# Reading a minibinder interface on BIG1

The target is a segment of brefeldin A-inhibited guanine nucleotide-exchange protein 1 (BIG1), an activator of Arf GTPases. Its site is a mostly helical surface where aromatic and aliphatic side chains lie among charged ones. A 73-residue minibinder meets it with two helices.

Target sequence: MYMDESRKDAWEEVQRRLLNVCREALSYFLTLTSESHREAWTSLLLLFLTKVLKISDDRFKAHASFYYPLLCEIMQFELIPELRAVLRRFFLRIGVVFQISQPADQEEDVAKQ

Starting binder: DEEDKEELFEEIIDVMDTLSALFKIREKLRKIYKSNGSISKEEYEEIDDEIHDKIFDKAKKLLELLDKLNEED

Co-folded model of the target and the binder:
């Protein structure tokens, strides 16, 4: 089974929409007033953010400025360690995308193997 | 096979569109509630709970579909 150009277009559309949906999910989380709703959403948000981390930096770059303020707001909540770790990876990614730092050390958020 | 993958892409897009629409409906409800008193707090919370349940179900479905897509890699 091989990927043709129509499947590449579909995959790119999924990635573009996922970046938007995840941003909307972040915004939604920040508006929740029910503690039980917030707890339930924590697991889903973690999974969404984890999937967005697999999207390339080039594609994420166009969305980074919309993500940054939302990520700053969510860090003010008391977060489970797994979600905090994912958010830290997002901040590192934003630093690379905006060329805020020039790290000479290892790249911890890269999914190379 | 290829037909199963195309159906998966279409289903993912449909679920994403539905989820985004639910987020927008919820935001419109919040603005209406904050801007006037035509909806009581109790009515707002009841409708918001229903919207939350729909959002939760669709978000779970989307994540399941995305996991299926990743199984090919």
């Amino acid at each position: 089974m091989y990927m043709d150009e129509s499947r590449k277009d579909a995959w790119e559309e999924v990635q573009r929409r996922l970046l938007n949906v995840c941003r909307e999910a972040l915004s939604y989380f920040l508006t929740l007033t029910s503690e039980s709703h917030r707890e339930a959403w924590t697991s889903l948000l973690l999974l969404f953010l984890t999937k967005v981390l697999k999207i390339s930096d080039d594609r994420f770059k166009a969305h980074a400025s919309f993500y940054y303020p939302l990520l700053c707001e969510i860090m003010q909540f008391e977060l489970i360690p797994e979600l905090r770790a994912v958010l830290r990876r997002f901040f590192l990614r934003i630093g690379v995308v905006f060329q805020i730092s020039q790290p000479a050390d290892q790249e911890e958020d890269v999914a190379k193997q | 096979d290829e037909e199963d993958k195309e159906e998966l892409f279409e289903e993912i897009i449909d679920v994403m569109d539905t989820l985004s629409a639910l987020f927008k409906i919820r935001e419109k409800l919040r603005k209406i509630y904050k801007s006037n008193g035509s909806i009581s707090k109790e009515e707002y919370e009841e409708i918001d709970d229903e919207i939350h349940d729909k959002i939760f179900d669709k978000a779970k479905k989307l994540l399941e579909l995305l996991d299926k897509l990743n199984e090919e890699d």

All structures and binding effects here come from evaluating computer-generated interfaces, not from measurement. Edits are always to the binder, and each candidate is compared with the baseline, the best design so far.

## Helix 1 and the patch around target Phe48

Problem: Suppose Ile13→Val/Arg26→Gln is introduced. What happens to binding?

Solution: Predicted binding decreases. Val13 still touches target Arg17 and Gln26 still meets target Tyr28, but the hydrogen bond to target Thr31 disappears. Both side chains are shorter, so reduced coverage may be responsible.

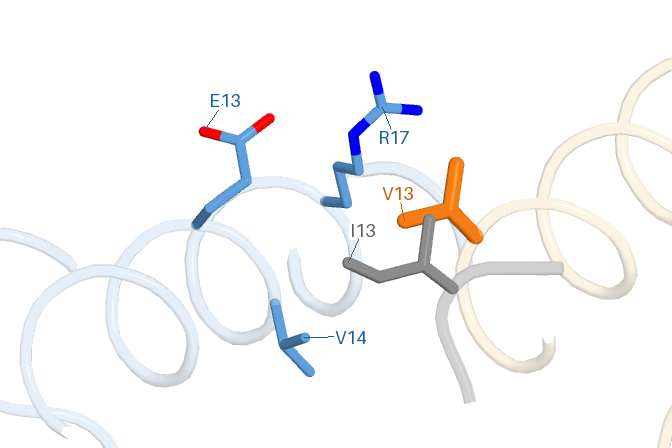
Ile13→Val beside target Glu13, Val14 and Arg17, with the old side chain gray, the new one orange and target residues blue. Each close-up shows one of several predicted models, with close polar atoms joined by dashes; the description keeps to bonds found in a majority of the models.

Problem: Is Phe23→Met/Lys60→Arg/Leu63→Phe/Leu69→Phe a good or bad idea for binding?

Solution: Bad; predicted binding drops sharply. Met23 loses the ring's contacts with target Ala25 and Trp41, while positions 60 and 63 both leave target Leu44. Phe69 keeps target Trp11. Thinner hydrophobic packing is a likely cause.

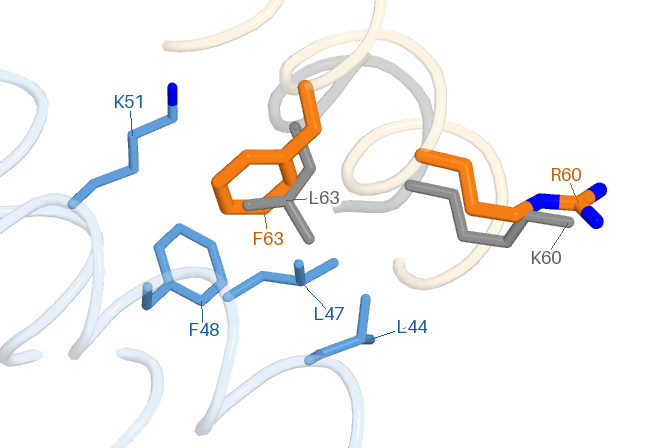
Leu63→Phe and Lys60→Arg near target Leu44, Leu47, Phe48 and Lys51.

Problem: Does Asp17→Glu/Ala59→Ser enhance binding?

Solution: No, it is predicted to be essentially unaltered. Glu17 preserves the salt bridge to target Arg17. Ser59, still small, stays against target Phe48 but loses Trp41.

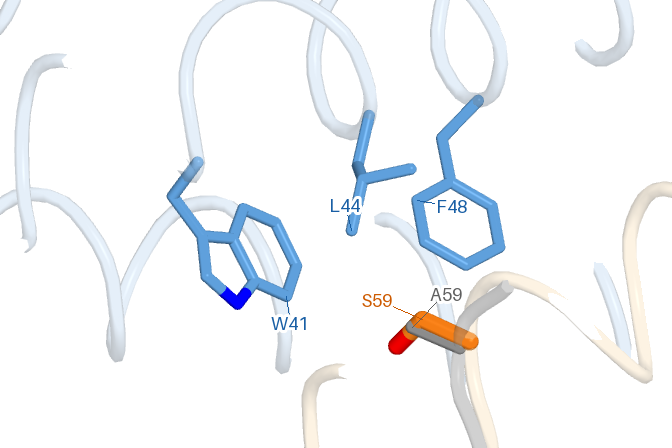
Ala59→Ser near target Trp41, Leu44 and Phe48.

Problem: What happens to binding with Phe9→Ala/Leu63→Tyr?

Solution: Computed binding decreases. Phe9 covers target Ala10, Trp11 and Val14, whereas alanine only grazes Val14. Tyr63 keeps target Leu47 and Lys51 but loses Leu44 and Phe48. Either loss of packing could contribute.

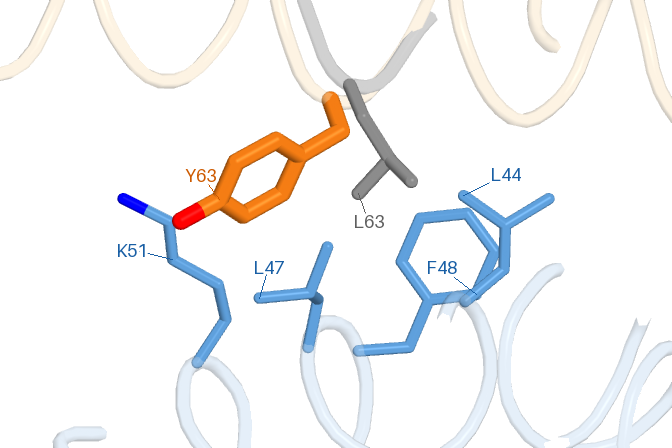
Leu63→Tyr near target Leu44, Leu47, Phe48 and Lys51.

Problem: Good idea or bad for binding: Glu2→Gln/Lys5→Arg/Leu63→Gln/Leu69→Tyr?

Solution: Bad; predicted binding falls steeply, and the binder cannot be placed reliably. The edits add polar groups where leucines meet target Trp11 and the Phe48 patch, but without a dependable structure the cause stays open.

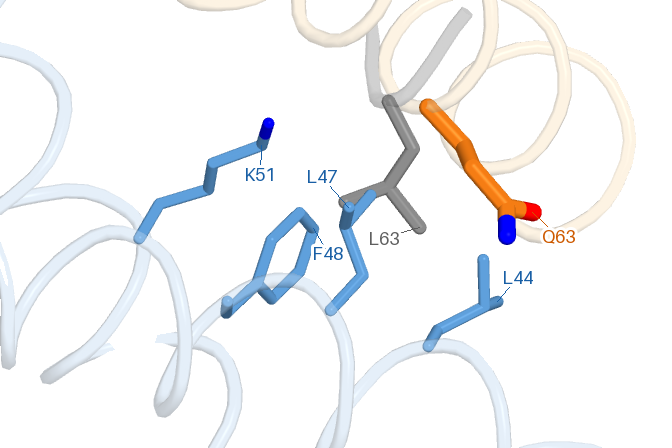
Leu63→Gln with target Leu44, Leu47, Phe48 and Lys51.

## Around target Tyr28 and Trp41

Problem: Is binding enhanced by Phe23→Leu/Arg30→Asp/Phe56→Leu/Asp67→Tyr?

Solution: No, it is greatly diminished in the model. Leu23 misses target Ala25 and Trp41, Asp30 leaves target Thr31, and Leu56 trades target Leu44 for Trp41. Tyr67, being uncharged, forfeits the salt bridge to target Lys51. These losses probably add up.

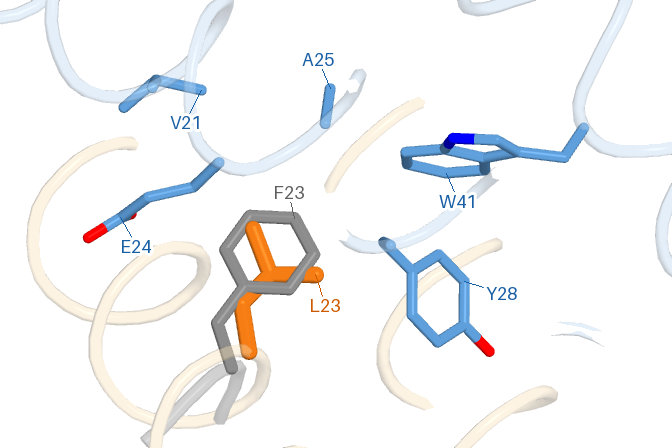
Phe23→Leu near target Glu24, Ala25, Tyr28 and Trp41.

Problem: Suppose the binder receives Phe23→Ala/Ala59→Val/Lys60→Thr/Leu69→Phe. How does binding respond?

Solution: Predicted binding decreases greatly, and no convincing complex forms. Alanine removes the ring lying against target Tyr28 and Trp41, while valine adds bulk beside target Trp41 and Phe48. A gap and crowding are both plausible.

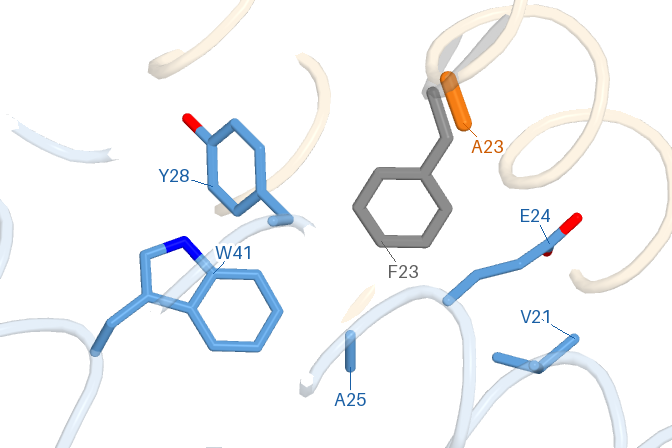
Phe23→Ala, laid onto the baseline's pose, near target Ala25, Tyr28 and Trp41.

Problem: Would Ile12→Asn/Arg26→Met/Ile55→Leu/Leu62→Pro be good or bad for binding?

Solution: Bad; modelled binding drops sharply. Asn12 nearly loses target Val14, Met26 loses the bond to target Thr31, and Leu55 trades target Tyr28 for Leu44. Pro62 leaves target Phe48 and may distort helix 2. The binder shifts, breaking the bond from its His52 to target Tyr28, although others form.

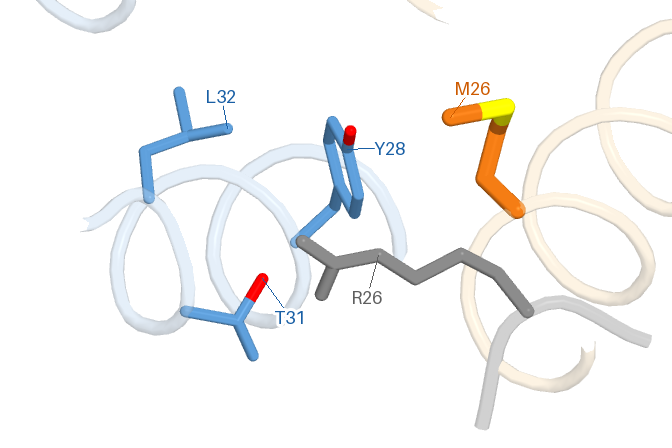
Arg26→Met near target Tyr28, Thr31 and Leu32.

Problem: Does Ile55→Leu/Leu63→Asp strengthen binding?

Solution: No, predicted binding is essentially unchanged. Leu55 keeps target Tyr28 but loses Trp41. Asp63 gives up target Leu44 and Phe48, yet forms a salt bridge with Lys51, while binder Ala59 picks up target Leu44. These gains may offset the lost packing.

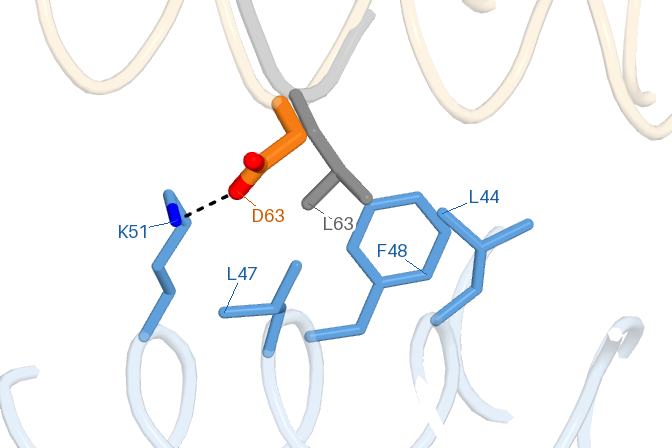
Leu63→Asp near target Leu47, Phe48 and Lys51.

Problem: What does Arg26→Lys/Ala59→Gly do to binding?

Solution: Predicted binding decreases greatly, leaving the binder's position uncertain. Lysine keeps the charge but lacks arginine's flat tip beside target Tyr28. Glycine removes the methyl against target Trp41 and Phe48 and tends to loosen helices. Either could matter.

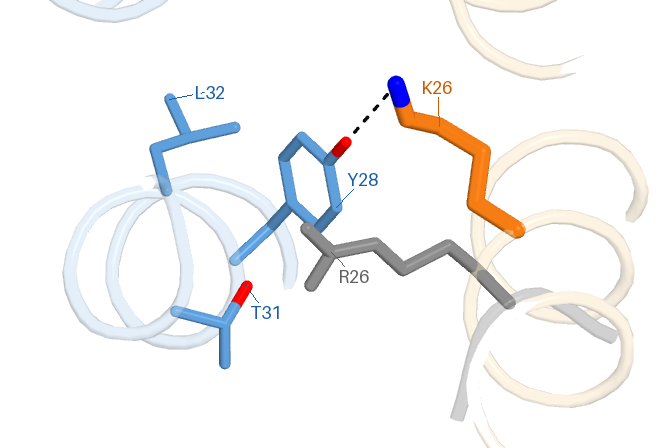
Arg26→Lys with target Tyr28, Thr31 and Leu32.

Problem: Is Ile47→Arg/His52→Gln a good or bad idea for binding?

Solution: Good; predicted affinity rises, and this candidate becomes the baseline. Gln52 keeps the hydrogen bond to target Tyr28 and now rests against that ring instead of target His37. Position 47 has no lasting target contact before or after, so the contacts explain the gain only partly.

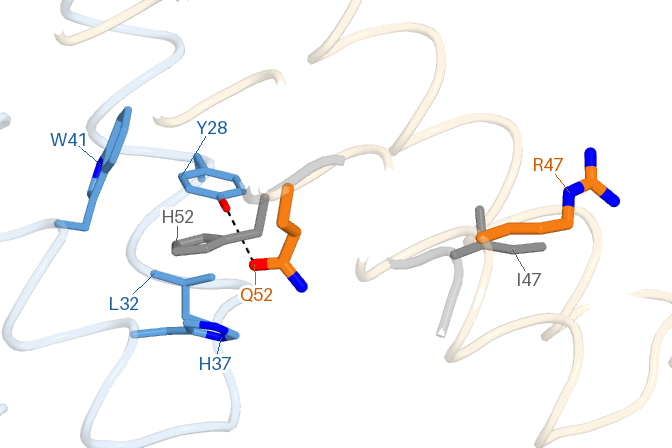
His52→Gln and Ile47→Arg, shown with target Tyr28, His37 and Trp41.

## The polar rim, from target Glu24 to His37

Problem: Is binding enhanced by Glu6→Arg/Ser20→Gln/Lys24→Asn/Leu66→Ala?

Solution: No, it is predicted to be much diminished, with no trustworthy placement. In the baseline, binder Ser20 and Lys24 make a hydrogen bond and a salt bridge to target Glu24, and Leu66 covers target Leu18 and Lys51. Disturbing both regions together may be too costly.

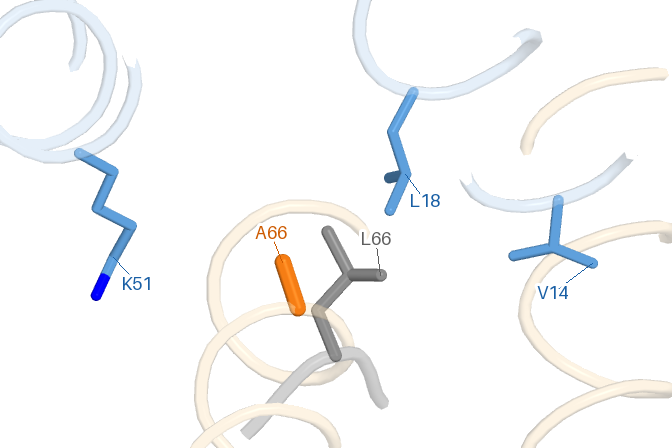
Leu66→Ala with target Val14, Leu18 and Lys51.

Problem: Suppose Gln52→Tyr/Lys60→Ile/Leu62→Arg/Asn70→Glu is introduced. What happens to binding?

Solution: Computed binding decreases greatly, and the model settles on no clear arrangement. A bulky ring replaces the amide bonded to target Tyr28, and a charge replaces the leucine against target Phe48. Either might disrupt the fit.

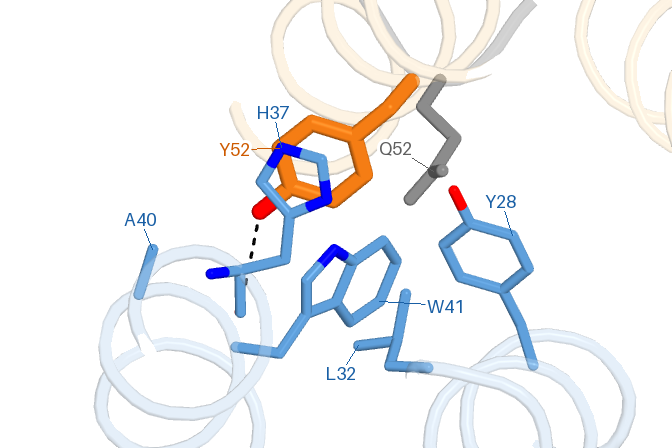
Gln52→Tyr with target Tyr28, His37 and Trp41.

Problem: Good or bad for binding: Met16→Asn/Arg26→His/Gln52→Arg/Leu66→His?

Solution: Good; predicted affinity rises, making this the new baseline. Asn16 gives up target Leu18 but hydrogen-bonds to the backbone of target Arg17. His26 lies against target Tyr28 and Thr31 without arginine's hydrogen bond, which suggests that bond is dispensable.

Arg52 moves its hydrogen bond from target Tyr28 to His37, and His66 preserves leucine's contacts with target Leu18 and Lys51. Binder Leu19 and Phe23 also gain target Val21. No single edit can be credited.

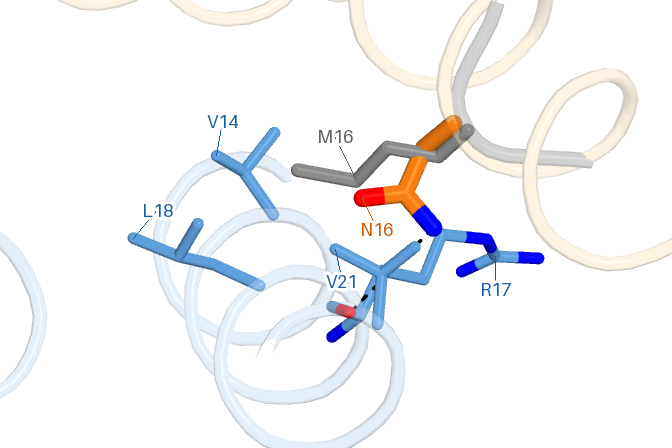
Met16→Asn near target Arg17, Leu18 and Val21.

Problem: Does Glu2→Met/Arg52→Lys/Ile55→Trp/Leu69→Phe enhance binding?

Solution: No, predicted binding is greatly diminished. Trp55 spreads onto target Val21, Glu24 and Ala25, Phe69 adds target Val14, and Met2 reaches target Tyr2. However, Lys52 abandons target His37 for Tyr28 and Thr31, and binder Ser20 loses its bond to target Glu24. The large indole may crowd out helix 1.

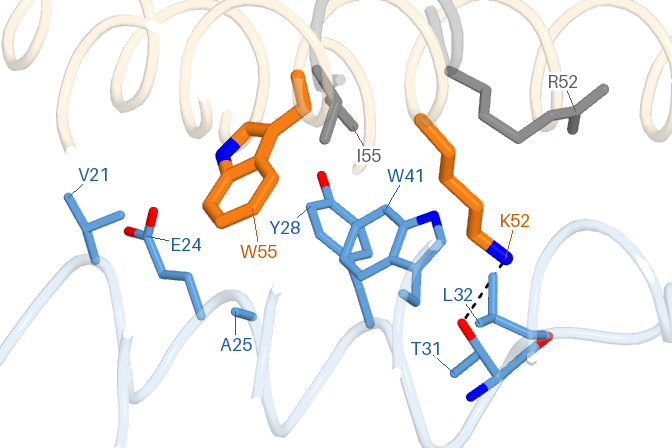
Ile55→Trp and Arg52→Lys near target Val21, Glu24, Tyr28, Thr31 and Trp41.

## Around target Arg17 and Lys51

Problem: How does binding respond to Glu6→Met/Asn16→Glu/Arg52→Glu/Asp67→Asn?

Solution: Modelled binding decreases greatly. Glu16 loses the backbone bond to target Arg17, and Asn67 reduces the salt bridge with target Lys51 to a hydrogen bond. Glu52 reverses a charge but still bonds to target His37, and Met6 gains target Ala10. The contacts do not fully explain so large a fall.

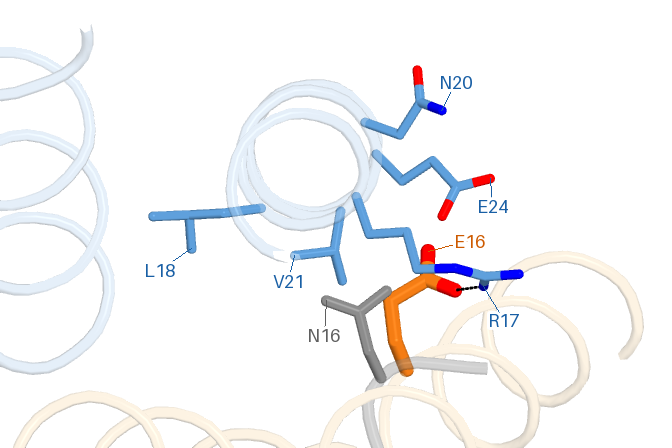
Asn16→Glu near target Arg17, Val21 and Glu24.

Problem: Is Glu2→Leu/Leu19→Glu/Arg30→Gln/Asp67→Ser good or bad for binding?

Solution: Bad; predicted binding drops sharply, and no reliable complex emerges. Glutamate replaces the leucine against target Val21, and serine removes the charge paired with target Lys51. Burying an unpartnered acid at position 19 is one possible cost.

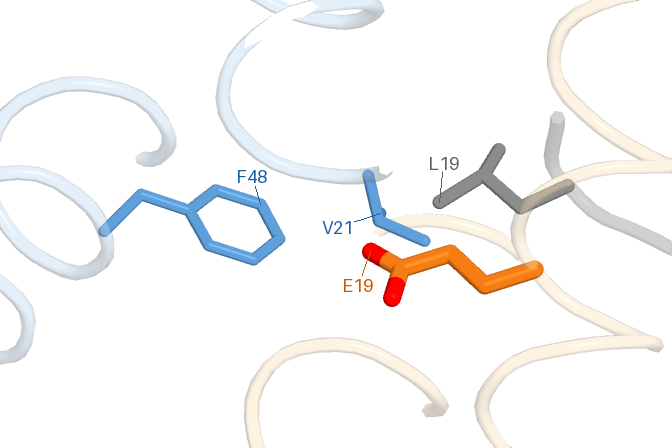
Leu19→Glu with target Val21 and Phe48.

Problem: Is binding enhanced by Asn16→Glu/Asp17→Ser?

Solution: No, it is expected to be essentially unaltered. Glu16 takes over the salt bridge to target Arg17, though it lies near the like-charged target Glu24, and Ser17 hydrogen-bonds to the same arginine. The acid can apparently move by one position, so Glu16 need not be harmful in itself.

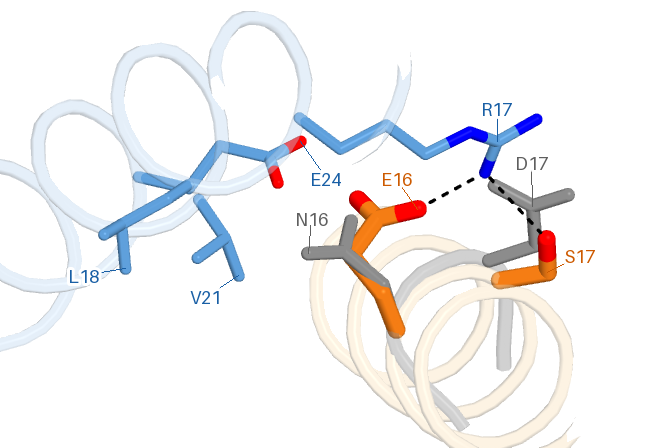
Asn16→Glu and Asp17→Ser near target Arg17, Val21 and Glu24.

Problem: What happens to binding with Glu2→Asp/His66→Tyr?

Solution: Predicted binding stays put. Asp2 forms a salt bridge with target Arg7, and Tyr66 adds packing and a backbone hydrogen bond at target Val14. Binder Phe23 meanwhile loses target Val21 and Ala25, perhaps cancelling those gains.

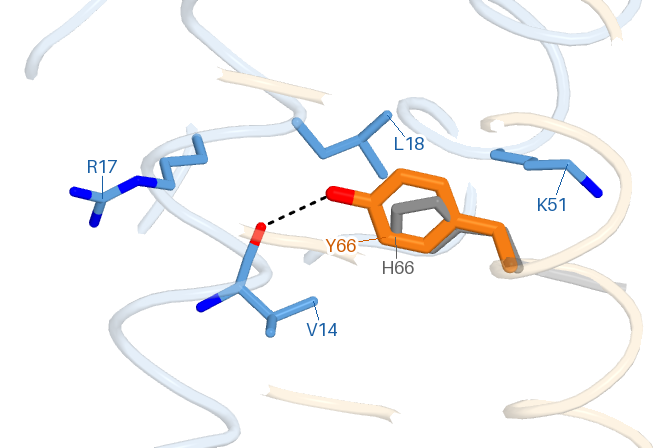
His66→Tyr near target Val14, Leu18 and Lys51.

## The whole interface

The best design carries Met16→Asn/Arg26→His/Ile47→Arg/His52→Arg/Leu66→His. It is predicted to bind far better than the starting binder, with a confidently modelled interface.

Final binder: DEEDKEELFEEIIDVNDTLSALFKIHEKLRKIYKSNGSISKEEYEERDDEIRDKIFDKAKKLLELHDKLNEED

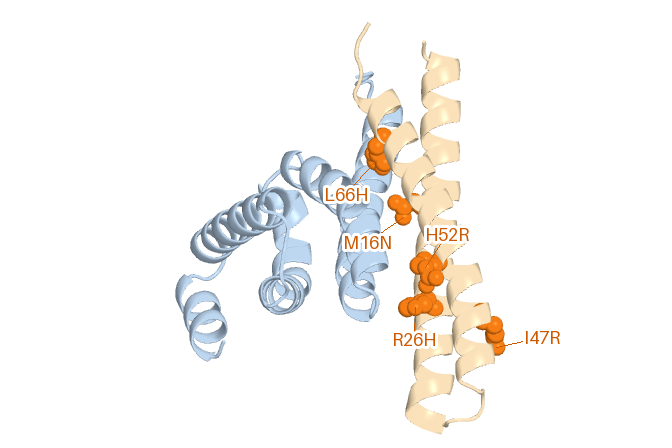
The final complex, with the target pale blue, the binder pale orange and the side chains that differ from the start as orange spheres.

Because edits come in groups, preferences at single positions are inferences. The predictions favor a hydrophobic core: binder Phe9 against target Trp11 and Val14, Phe23 and Ile55 against target Tyr28 and Trp41, Phe56 against target Leu44, and Leu19 and Leu62 against target Val21 and Phe48, respectively. Position 59 suits a small residue, alanine or serine. Position 63 takes leucine, or an aspartate that reaches target Lys51.

Around that core, they favor polar partners: an acid for target Arg17, binder Ser20 for target Glu24, Arg52 for target His37 and Asp67 for target Lys51. Asparagine at 16 and histidine at 26 and 66 combine polarity with packing.

Candidates fare worse in the predictions when they replace Phe9 or Phe23, put charge at 19 or 62, place proline at 62 or glycine or valine at 59, remove the acid at 67, or add aromatic bulk at 55, 63 or 69. Extra contacts alone are not enough; the favored designs keep the core packed while adjusting its rim.